# Editing a nanobody against a DUF3768 protein

A tyrosine is the landmark of this binding site. It sits beside a proline in an acidic loop of the target, a DUF3768 domain-containing protein from Hyphomicrobiales. Neighboring strands add a phenylalanine, a histidine and an arginine to the surface. The binder is a nanobody of 112 residues.

Target sequence: MSNDPAIVAKIRELNDQLRTTATGGKIVIVGALSGQPLSEHAAALSHVRRFDKFDEGNDPYGEHDFGAFEIDGQRYHWKIDYFALDEMSGSEHPEDPNVTVRVLSIYYAEDQ

Starting nanobody: EVQLVESGGGLVQAGGSLRLSCVASGITLGSDPMAWYRQPPGNERDWVATIRDGRTRAADSVKGRFTVSRDNAKNTLYLQMNSLEPEDTATYYCWDADYEIWGQGTLVTVSS

A model of the two together, with the target as the first chain:
Amino acid sequence: MSNDPAIVAKIRELNDQLRTTATGGKIVIVGALSGQPLSEHAAALSHVRRFDKFDEGNDPYGEHDFGAFEIDGQRYHWKIDYFALDEMSGSEHPEDPNVTVRVLSIYYAEDQ
Amino acid sequence: EVQLVESGGGLVQAGGSLRLSCVASGITLGSDPMAWYRQPPGNERDWVATIRDGRTRAADSVKGRFTVSRDNAKNTLYLQMNSLEPEDTATYYCWDADYEIWGQGTLVTVSS
Repeated sequence: MSNDPAIVAKIRELNDQLRTTATGGKIVIVGALSGQPLSEHAAALSHVRRFDKFDEGNDPYGEHDFGAFEIDGQRYHWKIDYFALDEMSGSEHPEDPNVTVRVLSIYYAEDQ
Repeated sequence: EVQLVESGGGLVQAGGSLRLSCVASGITLGSDPMAWYRQPPGNERDWVATIRDGRTRAADSVKGRFTVSRDNAKNTLYLQMNSLEPEDTATYYCWDADYEIWGQGTLVTVSS
């Protein structure tokens, strides 16, 4: 975790890239949502791609690594986690893609 | 029904302290972002402090004086306010990022 504005901006850039372009990391659908039709998966992915509701309340460090949205009364979360290359522990340098596996997970809010 | 209920507000002299509480019902608090906001009389609602995953951040105007904390066993978010100034006079609101809901607010008045 870093308070350095340049490091935070880099983390945000990498997170936005993964969320909006599906590049630079892994996107996984987990929990009960994973068993739903592909049409529901596509709708959830579209909402994640377009997500822009970041503020100090839900994004206090400016990393753009979490969001919640709703489709037809069903609540969803997405979040980005930063793993070391072995994917067994957290990355010590989330701003460095050479040592970080960035994973965006999408799931029903009740499955969190 | 998901609700957030703030309490602990009141009239206090400058330099004094108050502790605000926000009790959540209908949800179990976890690592989700939760925040305090305040609305001074005649002004817009301003961010005060956020807690997420045990990490906290506060607005520069209250840094060092206000501390946000969460007790998940009691489903309660706290705001410890020290060294209060008249400029801290406001209605204080609790907010939850998962449900995107607000409490009803608790009034803090700081007299000189």

Every structure and binding outcome described here is a computational prediction, and none has been measured. Residues are numbered sequentially along each chain, without an antibody numbering scheme.

In the starting model, the binder's CDR2 loop lies along the target's Pro60 and Tyr61, while its framework residues Tyr37 and Trp47 meet the target's Gly57 and Glu56. CDR1 touches the target's Asn58 and Phe66, and CDR3 reaches the target's Arg75 and His77. Each candidate is made from the working design, the best one so far, and compared with it.

## Candidate 1: Y99W

The Y99W change seems to do nothing for predicted binding. The binder's Tyr99, in CDR3, rests against the target's Arg75 and forms a hydrogen bond with it. Tryptophan keeps the contact but loses the bond, which suggests that the bond is worth little or that the larger ring makes up for it. Tyrosine stays.

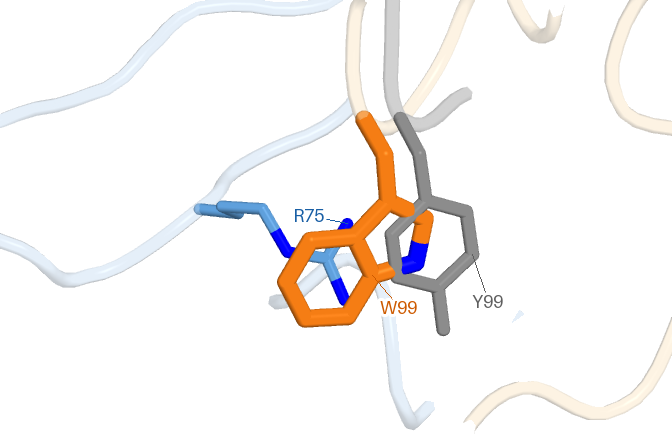
The Y99W edit beside the target's Arg75, with the old side chain gray, the new one orange and target residues blue. In every panel, a dashed line is a polar contact in that particular model; the description keeps to bonds found in a majority of the models.

## Candidate 2: Y99H

The Y99H variant's modelled grip on the target is no tighter or looser than before. Histidine also leans on the target's Arg75 without the hydrogen bond. Since a smaller ring serves as well as a larger one, neither ring size nor that bond appears to matter much. The working design is unchanged.

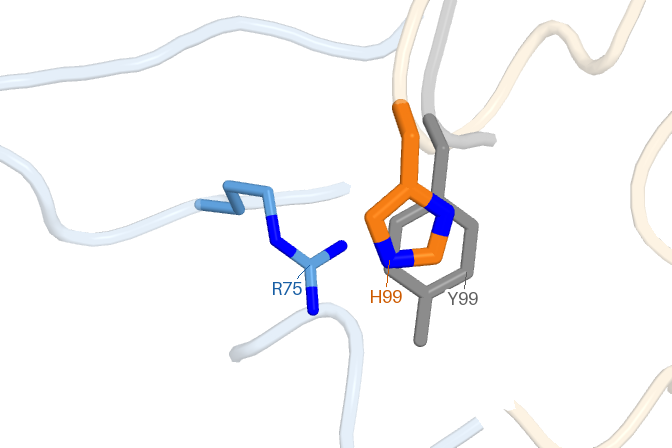
The Y99H edit and the target's Arg75.

## Candidate 3: R52T

R52T, when compared with the working design, produces looser predicted binding. The binder's Arg52, in CDR2, forms a salt bridge with the target's Asp65 and lies against the target's Phe66. Threonine is short and uncharged, so it probably cannot replace that pairing, although the variant's position on the target is too uncertain to read contacts from. The edit is dropped.

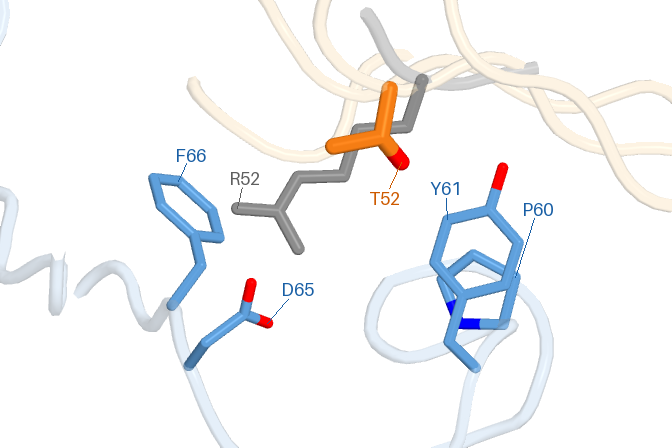
The R52T edit with the target's Pro60, Tyr61, Asp65 and Phe66.

## Candidate 4: R57K

The R57K variant is predicted to be a stronger binder than the working design. At this CDR2 position, lysine does what arginine did: it donates a hydrogen bond to the backbone of the target's Pro60 and lies along that proline and Tyr61. Both side chains offer a charged tip on a hydrocarbon stem, and the contacts do not explain the gain. R57K is carried forward.

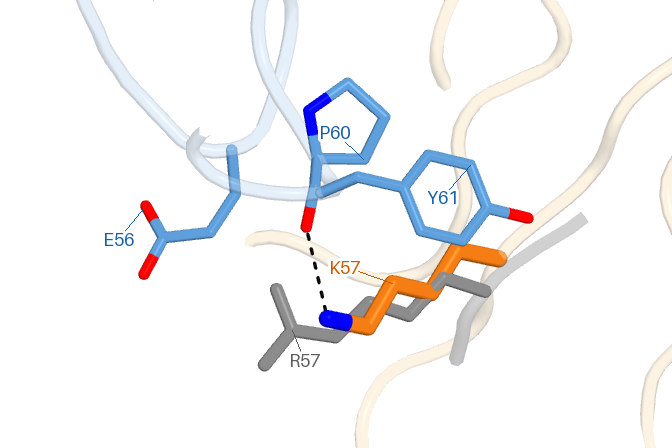
The R57K edit with the target's Glu56, Pro60 and Tyr61.

## Candidate 5: R52K

The R52K change seems to help in the model. Lysine preserves the salt bridge with the target's Asp65 and rests against the target's Pro60 instead of Phe66. The gain comes even though the binder's Asp53 now sits near Asp65, a pairing of like charges. Taken with R52T, this suggests that the position needs a long, positive side chain, and that the slimmer lysine fits better. R52K joins the working design.

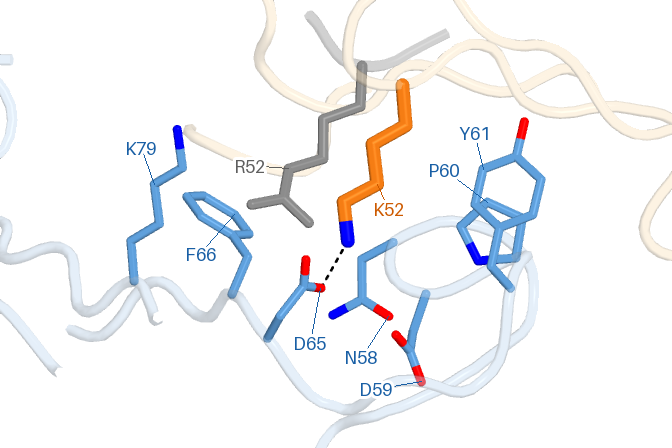
The R52K edit among the target's Pro60, Tyr61, Asp65 and Phe66.

## Candidate 6: P33D

The P33D variant's predicted grip is looser than before. The binder's Pro33, in CDR1, nestles against the target's Asn58 and Phe66, whereas aspartate hardly reaches either. The binder's Asp98 also loses its salt bridge to the target's Arg75 and a hydrogen bond to His77, and new hydrogen bonds elsewhere do not compensate. A carboxylate is probably a poor neighbor for the phenyl ring in this acidic region. Proline stays.

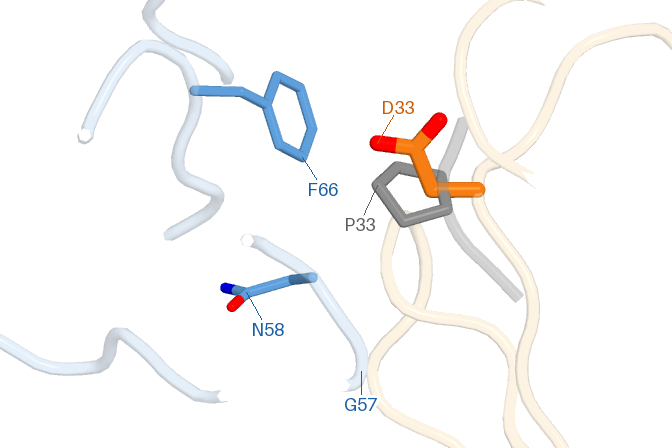
The P33D edit with the target's Gly57, Asn58 and Phe66.

## Candidate 7: D98N

D98N produces tighter computed binding than the working design shows. The binder's Asp98, in CDR3, has a salt bridge with the target's Arg75 and a hydrogen bond with His77. Asparagine gives up the charge and stays against His77, making backbone hydrogen bonds with both residues and a hydrogen bond to the target's Gln112.

Elsewhere, the binder's Asp32 and Ala97 meet the target's Phe66 and its Arg55 pairs with the target's Glu63, while its Tyr37 leaves the target's Gly57. An amide can donate hydrogen bonds as well as accept them, which may help, but the benefit could lie in this wider resettling. D98N is kept.

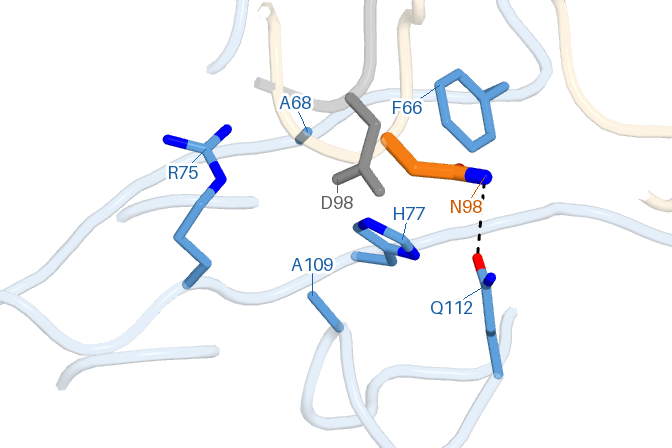
The D98N edit with the target's Phe66, Arg75, His77 and Gln112.

## Candidate 8: P33M, K52I and T56V

The variant with P33M, K52I and T56V is predicted to be a far weaker binder than the working design. It has no reliable docked position. The edits replace the binder's proline beside the target's Phe66, its lysine paired with Asp65, and its threonine that makes a backbone hydrogen bond with Tyr61. Losing the positive charge is a plausible cause, given R52T, but the effects cannot be separated. None of the edits is kept.

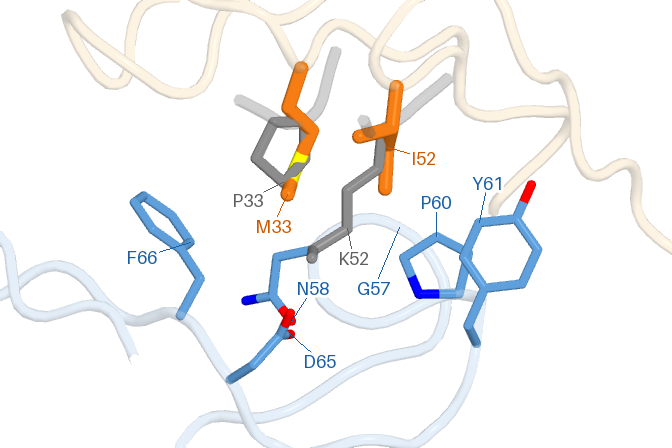
The P33M and K52I edits with the target's Asn58, Pro60, Asp65 and Phe66.

## Candidate 9: R55L

The R55L change seems to hurt predicted binding. The binder's Arg55, in CDR2, lies against the target's Met1 and Tyr61 and forms a salt bridge with Glu63. Leucine retains the nonpolar contacts but cannot make the bridge, and the binder's Ala97 slips away from the target's Phe66. Hydrophobic contact alone appears to be insufficient beside this acidic loop, so arginine stays.

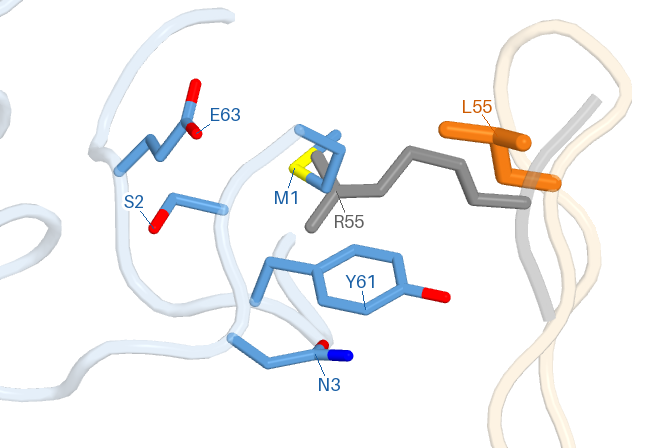
The R55L edit with the target's Met1, Tyr61 and Glu63.

## Candidate 10: D32N, A35V and Y99L

With D32N, A35V and Y99L, the modelled grip is much looser than before. No dependable binding arrangement emerges. In the working design, the binder's Asp32 touches the target's Phe66 and pairs with Lys79, its Ala35 grazes the target's Gly57, and its Tyr99 contacts the target's Arg75 and Ala109. A lost charge pair or crowding by valine could be responsible, but no edit is isolated. All are discarded.

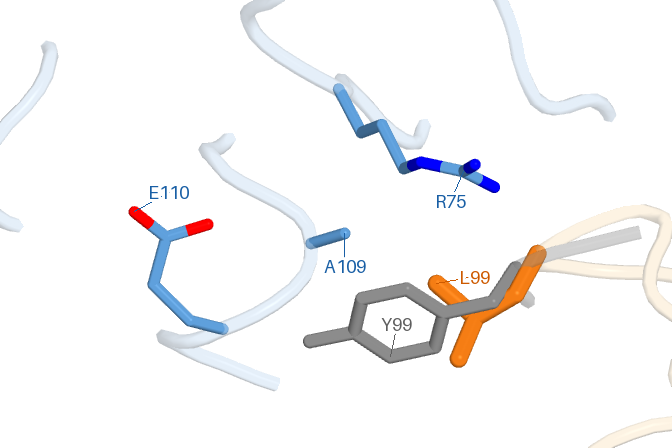
The Y99L edit with the target's Arg75, Ala109 and Glu110.

## Candidate 11: E100A

E100A, set against the working design, produces much looser predicted binding. The binder's Glu100, in CDR3, pairs with the target's Lys53 in the starting model but by now forms a salt bridge with the target's Arg75. Alanine has no charge and scarcely reaches the arginine. The bridge between the binder's Arg55 and the target's Glu63 also disappears. With Asp98 already replaced, Glu100 is probably the acidic partner that Arg75 depends on, and it stays.

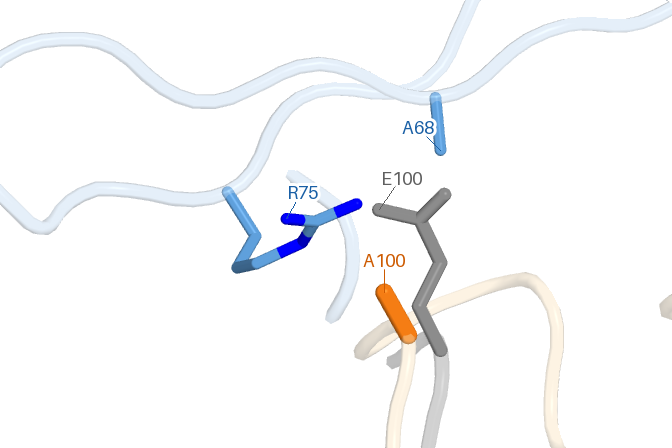
The E100A edit with the target's Ala68 and Arg75.

## Candidate 12: L29I, P33I and Y99W

The variant with L29I, P33I and Y99W is expected to be a stronger binder than the working design. The binder's residue 29 makes no lasting target contact in either form, and its Ile33 takes over the proline's place against the target's Asn58 and Phe66. Its Trp99 contacts the target's Arg75 and Ala109, adding Glu110 and a backbone hydrogen bond with Arg75.

The binder's Ala35 and Tyr37 settle against the target's Gly57, and its Ala97 shifts from the target's Phe66 to Asn58. Its Asp32 leaves Phe66, and the bridge to the target's Glu63 is lost. Y99W alone was neutral in an earlier background, but the gain cannot be assigned to any one edit. All three are carried forward.

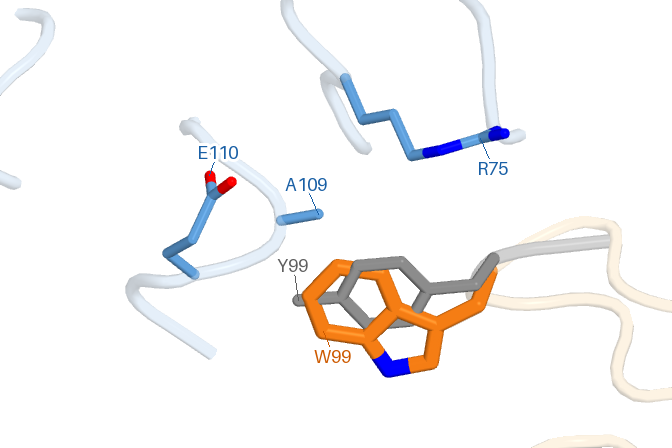
The Y99W edit with the target's Arg75, Ala109 and Glu110.

## Candidate 13: W99D

The W99D change seems to make no difference to predicted binding. Aspartate loses the ring's contacts with the target's Arg75, Ala109 and Glu110. It keeps the backbone hydrogen bond with Arg75, and the binder's Asn98 gains one there too. Backbone bonds do not require a particular side chain, which may help explain the tolerance. Tryptophan remains in the working design.

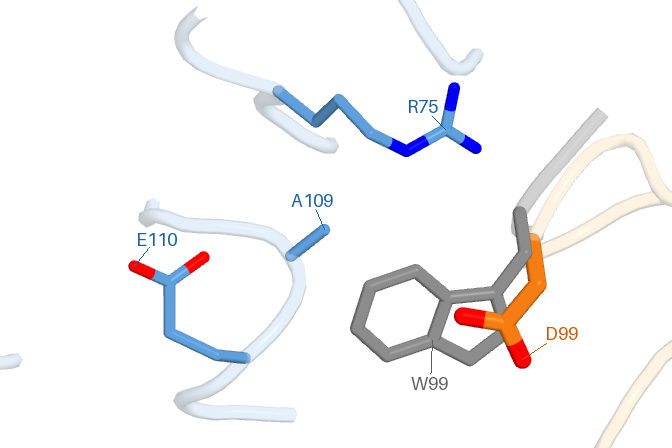
The W99D edit with the target's Arg75, Ala109 and Glu110.

## Candidate 14: N98Y

The N98Y variant's computed grip is about as tight as before. At this stage the binder's Asn98 touches the target's Phe66 and His77, makes a backbone hydrogen bond with His77, and bonds to Gln112. Tyrosine keeps the Phe66 and His77 interactions and simply rests against Gln112. The ring's contact appears to be a fair exchange for the amide's hydrogen bond, and asparagine is retained.

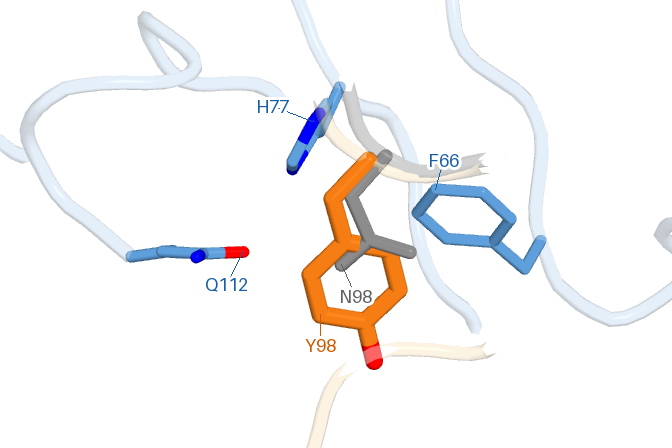
The N98Y edit with the target's Phe66, His77 and Gln112.

## Candidate 15: N98T

N98T produces far looser predicted binding than the working design shows. Threonine keeps the hydrogen bonds with the target's His77 and Gln112 but does not touch Phe66. The binder's Ala35 and Ala97 also lose contact with the target's Gly57 and Asn58. Asparagine and tyrosine both reach Phe66 in this background and neither branches at the beta carbon, so shape may matter more than hydrogen bonding. The edit is dropped.

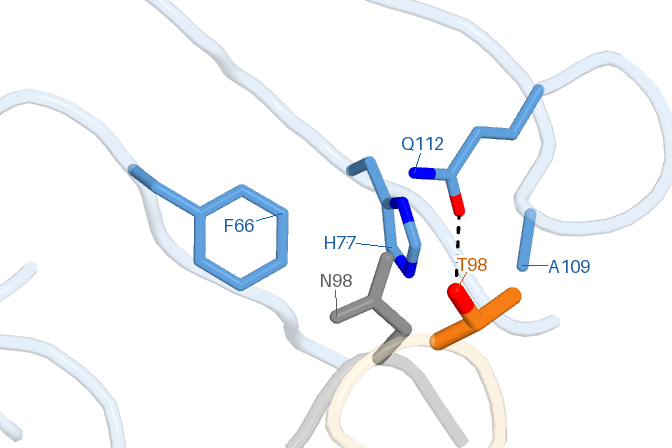
The N98T edit with the target's Phe66, His77, Ala109 and Gln112.

## Candidate 16: I33L

The I33L variant is modelled as a weaker binder than the working design. Leucine touches the target's Asn58 and Phe66 just as isoleucine does, so the direct contacts do not explain the loss. Elsewhere, the binder's Ala35 leaves the target's Gly57 and its Arg55 loses a hydrogen bond to the target's Asn3, although the like-charge approach to the target's Asp65 is relieved. Moving the side chain's branch may subtly alter how the binder seats. Isoleucine stays.

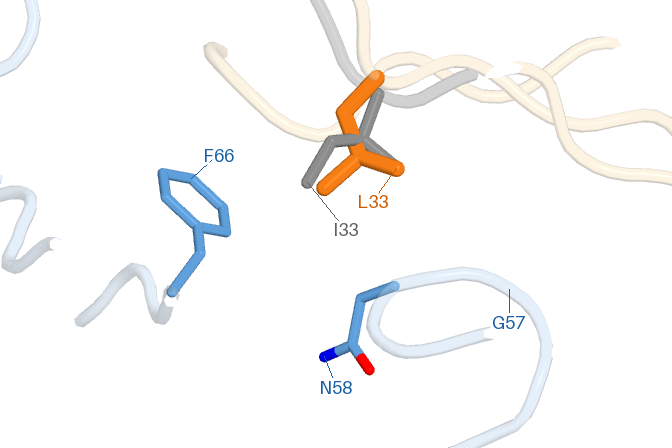
The I33L edit with the target's Gly57, Asn58 and Phe66.

## Candidate 17: W99E

The W99E change seems to leave predicted binding where it was. Glutamate gives up the tryptophan's contacts and forms a salt bridge with the target's Arg75, while the binder's Asn98 gains a backbone hydrogen bond to that residue. The binder's Glu100, however, loses its own bridge. Arg75 has apparently just exchanged one acidic partner for another. The working design keeps tryptophan.

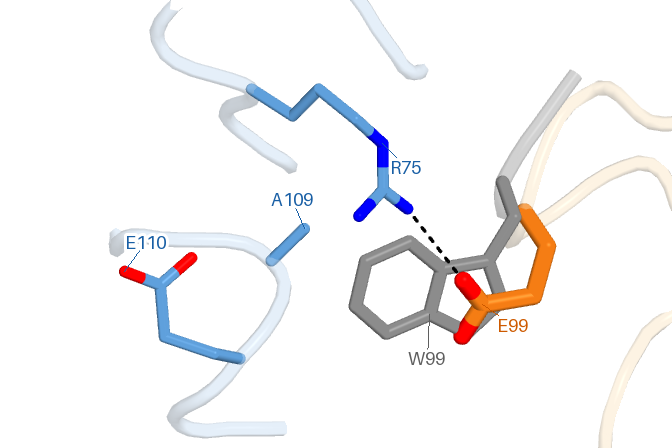
The W99E edit with the target's Arg75, Ala109 and Glu110.

## Candidate 18: W95Y

The W95Y variant's predicted grip is tighter than before. The binder's Trp95, in CDR3, presses against the target's Gly57 and Asn58, whereas tyrosine only brushes Gly57. The binder's Arg55 gains a backbone hydrogen bond with the target's Tyr61, and its Thr50 loses a bond to the backbone of Gly57. The smaller ring may give the target's loop room to settle, though the contacts do not establish this. W95Y enters the working design.

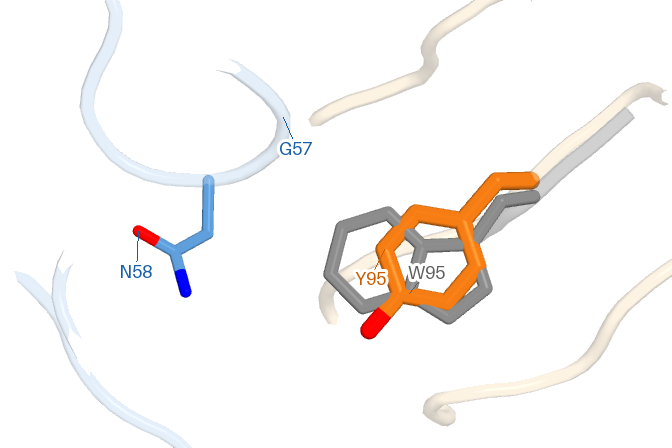
The W95Y edit with the target's Gly57 and Asn58.

## Candidate 19: I33M, R55K and Y95W

Together, I33M, R55K and Y95W produce much looser modelled binding than the working design shows. The binder's Met33 still touches the target's Asn58 and Phe66, and its Trp95 returns to Asn58. Its Lys55 keeps contact with the target's Met1 but loses Tyr61. Contacts along the target's loop are reshuffled, with the binder's Lys52 leaving Pro60. Y95W reverses a favorable edit and probably contributes, but the shares of the loss are unknown. None of the edits is kept.

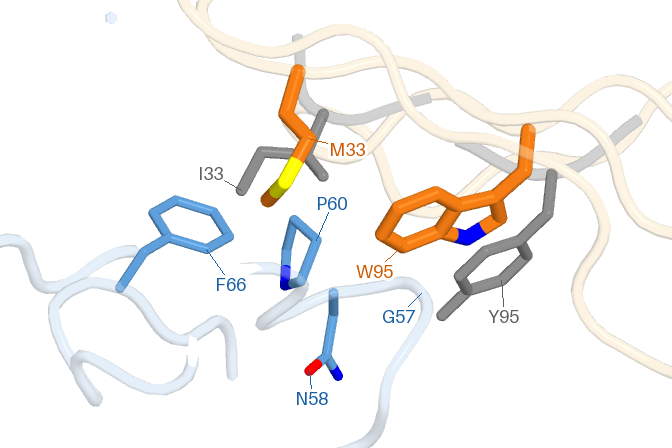
The I33M and Y95W edits with the target's Gly57, Asn58, Pro60 and Phe66.

## What this target wants from a binder

The best design overall is candidate 18, which carries L29I, P33I, R52K, R57K, W95Y, D98N and Y99W. It is predicted to bind far more strongly than the starting nanobody, and its interface is modelled with confidence.

Final nanobody: EVQLVESGGGLVQAGGSLRLSCVASGITIGSDIMAWYRQPPGNERDWVATIKDGRTKAADSVKGRFTVSRDNAKNTLYLQMNSLEPEDTATYYCYDANWEIWGQGTLVTVSS

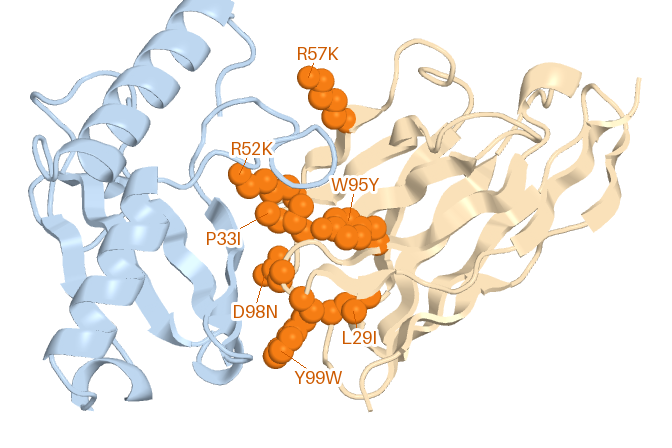
The whole final complex, with the target pale blue, the binder pale orange and the side chains that differ from the start shown as orange spheres.

Along the target's acidic loop, the predictions favor long, positive side chains in the binder's CDR2: Lys52 paired with the target's Asp65, Lys57 along Pro60 and Tyr61, and Arg55 against Met1 and Tyr61. The binder's Tyr37, Trp47 and Thr50 form hydrogen bonds to the loop's backbone, though none of them was varied. Beside the target's Gly57, tyrosine is preferred to tryptophan at binder position 95.

Around the target's Phe66 and His77, the predictions favor a precise fit. Binder position 33 does better with isoleucine than leucine, and position 98 accepts asparagine or tyrosine. The target's Arg75 appears to need an acidic partner, supplied by the binder's Glu100, while position 99 tolerates both rings and acids.

The predictions argue against removing the charge at binder positions 52, 55 or 100, placing aspartate at 33 or 98, and using threonine at 98. Added bulk or a new salt bridge need not improve predicted binding, especially when it merely displaces an interaction that is already there.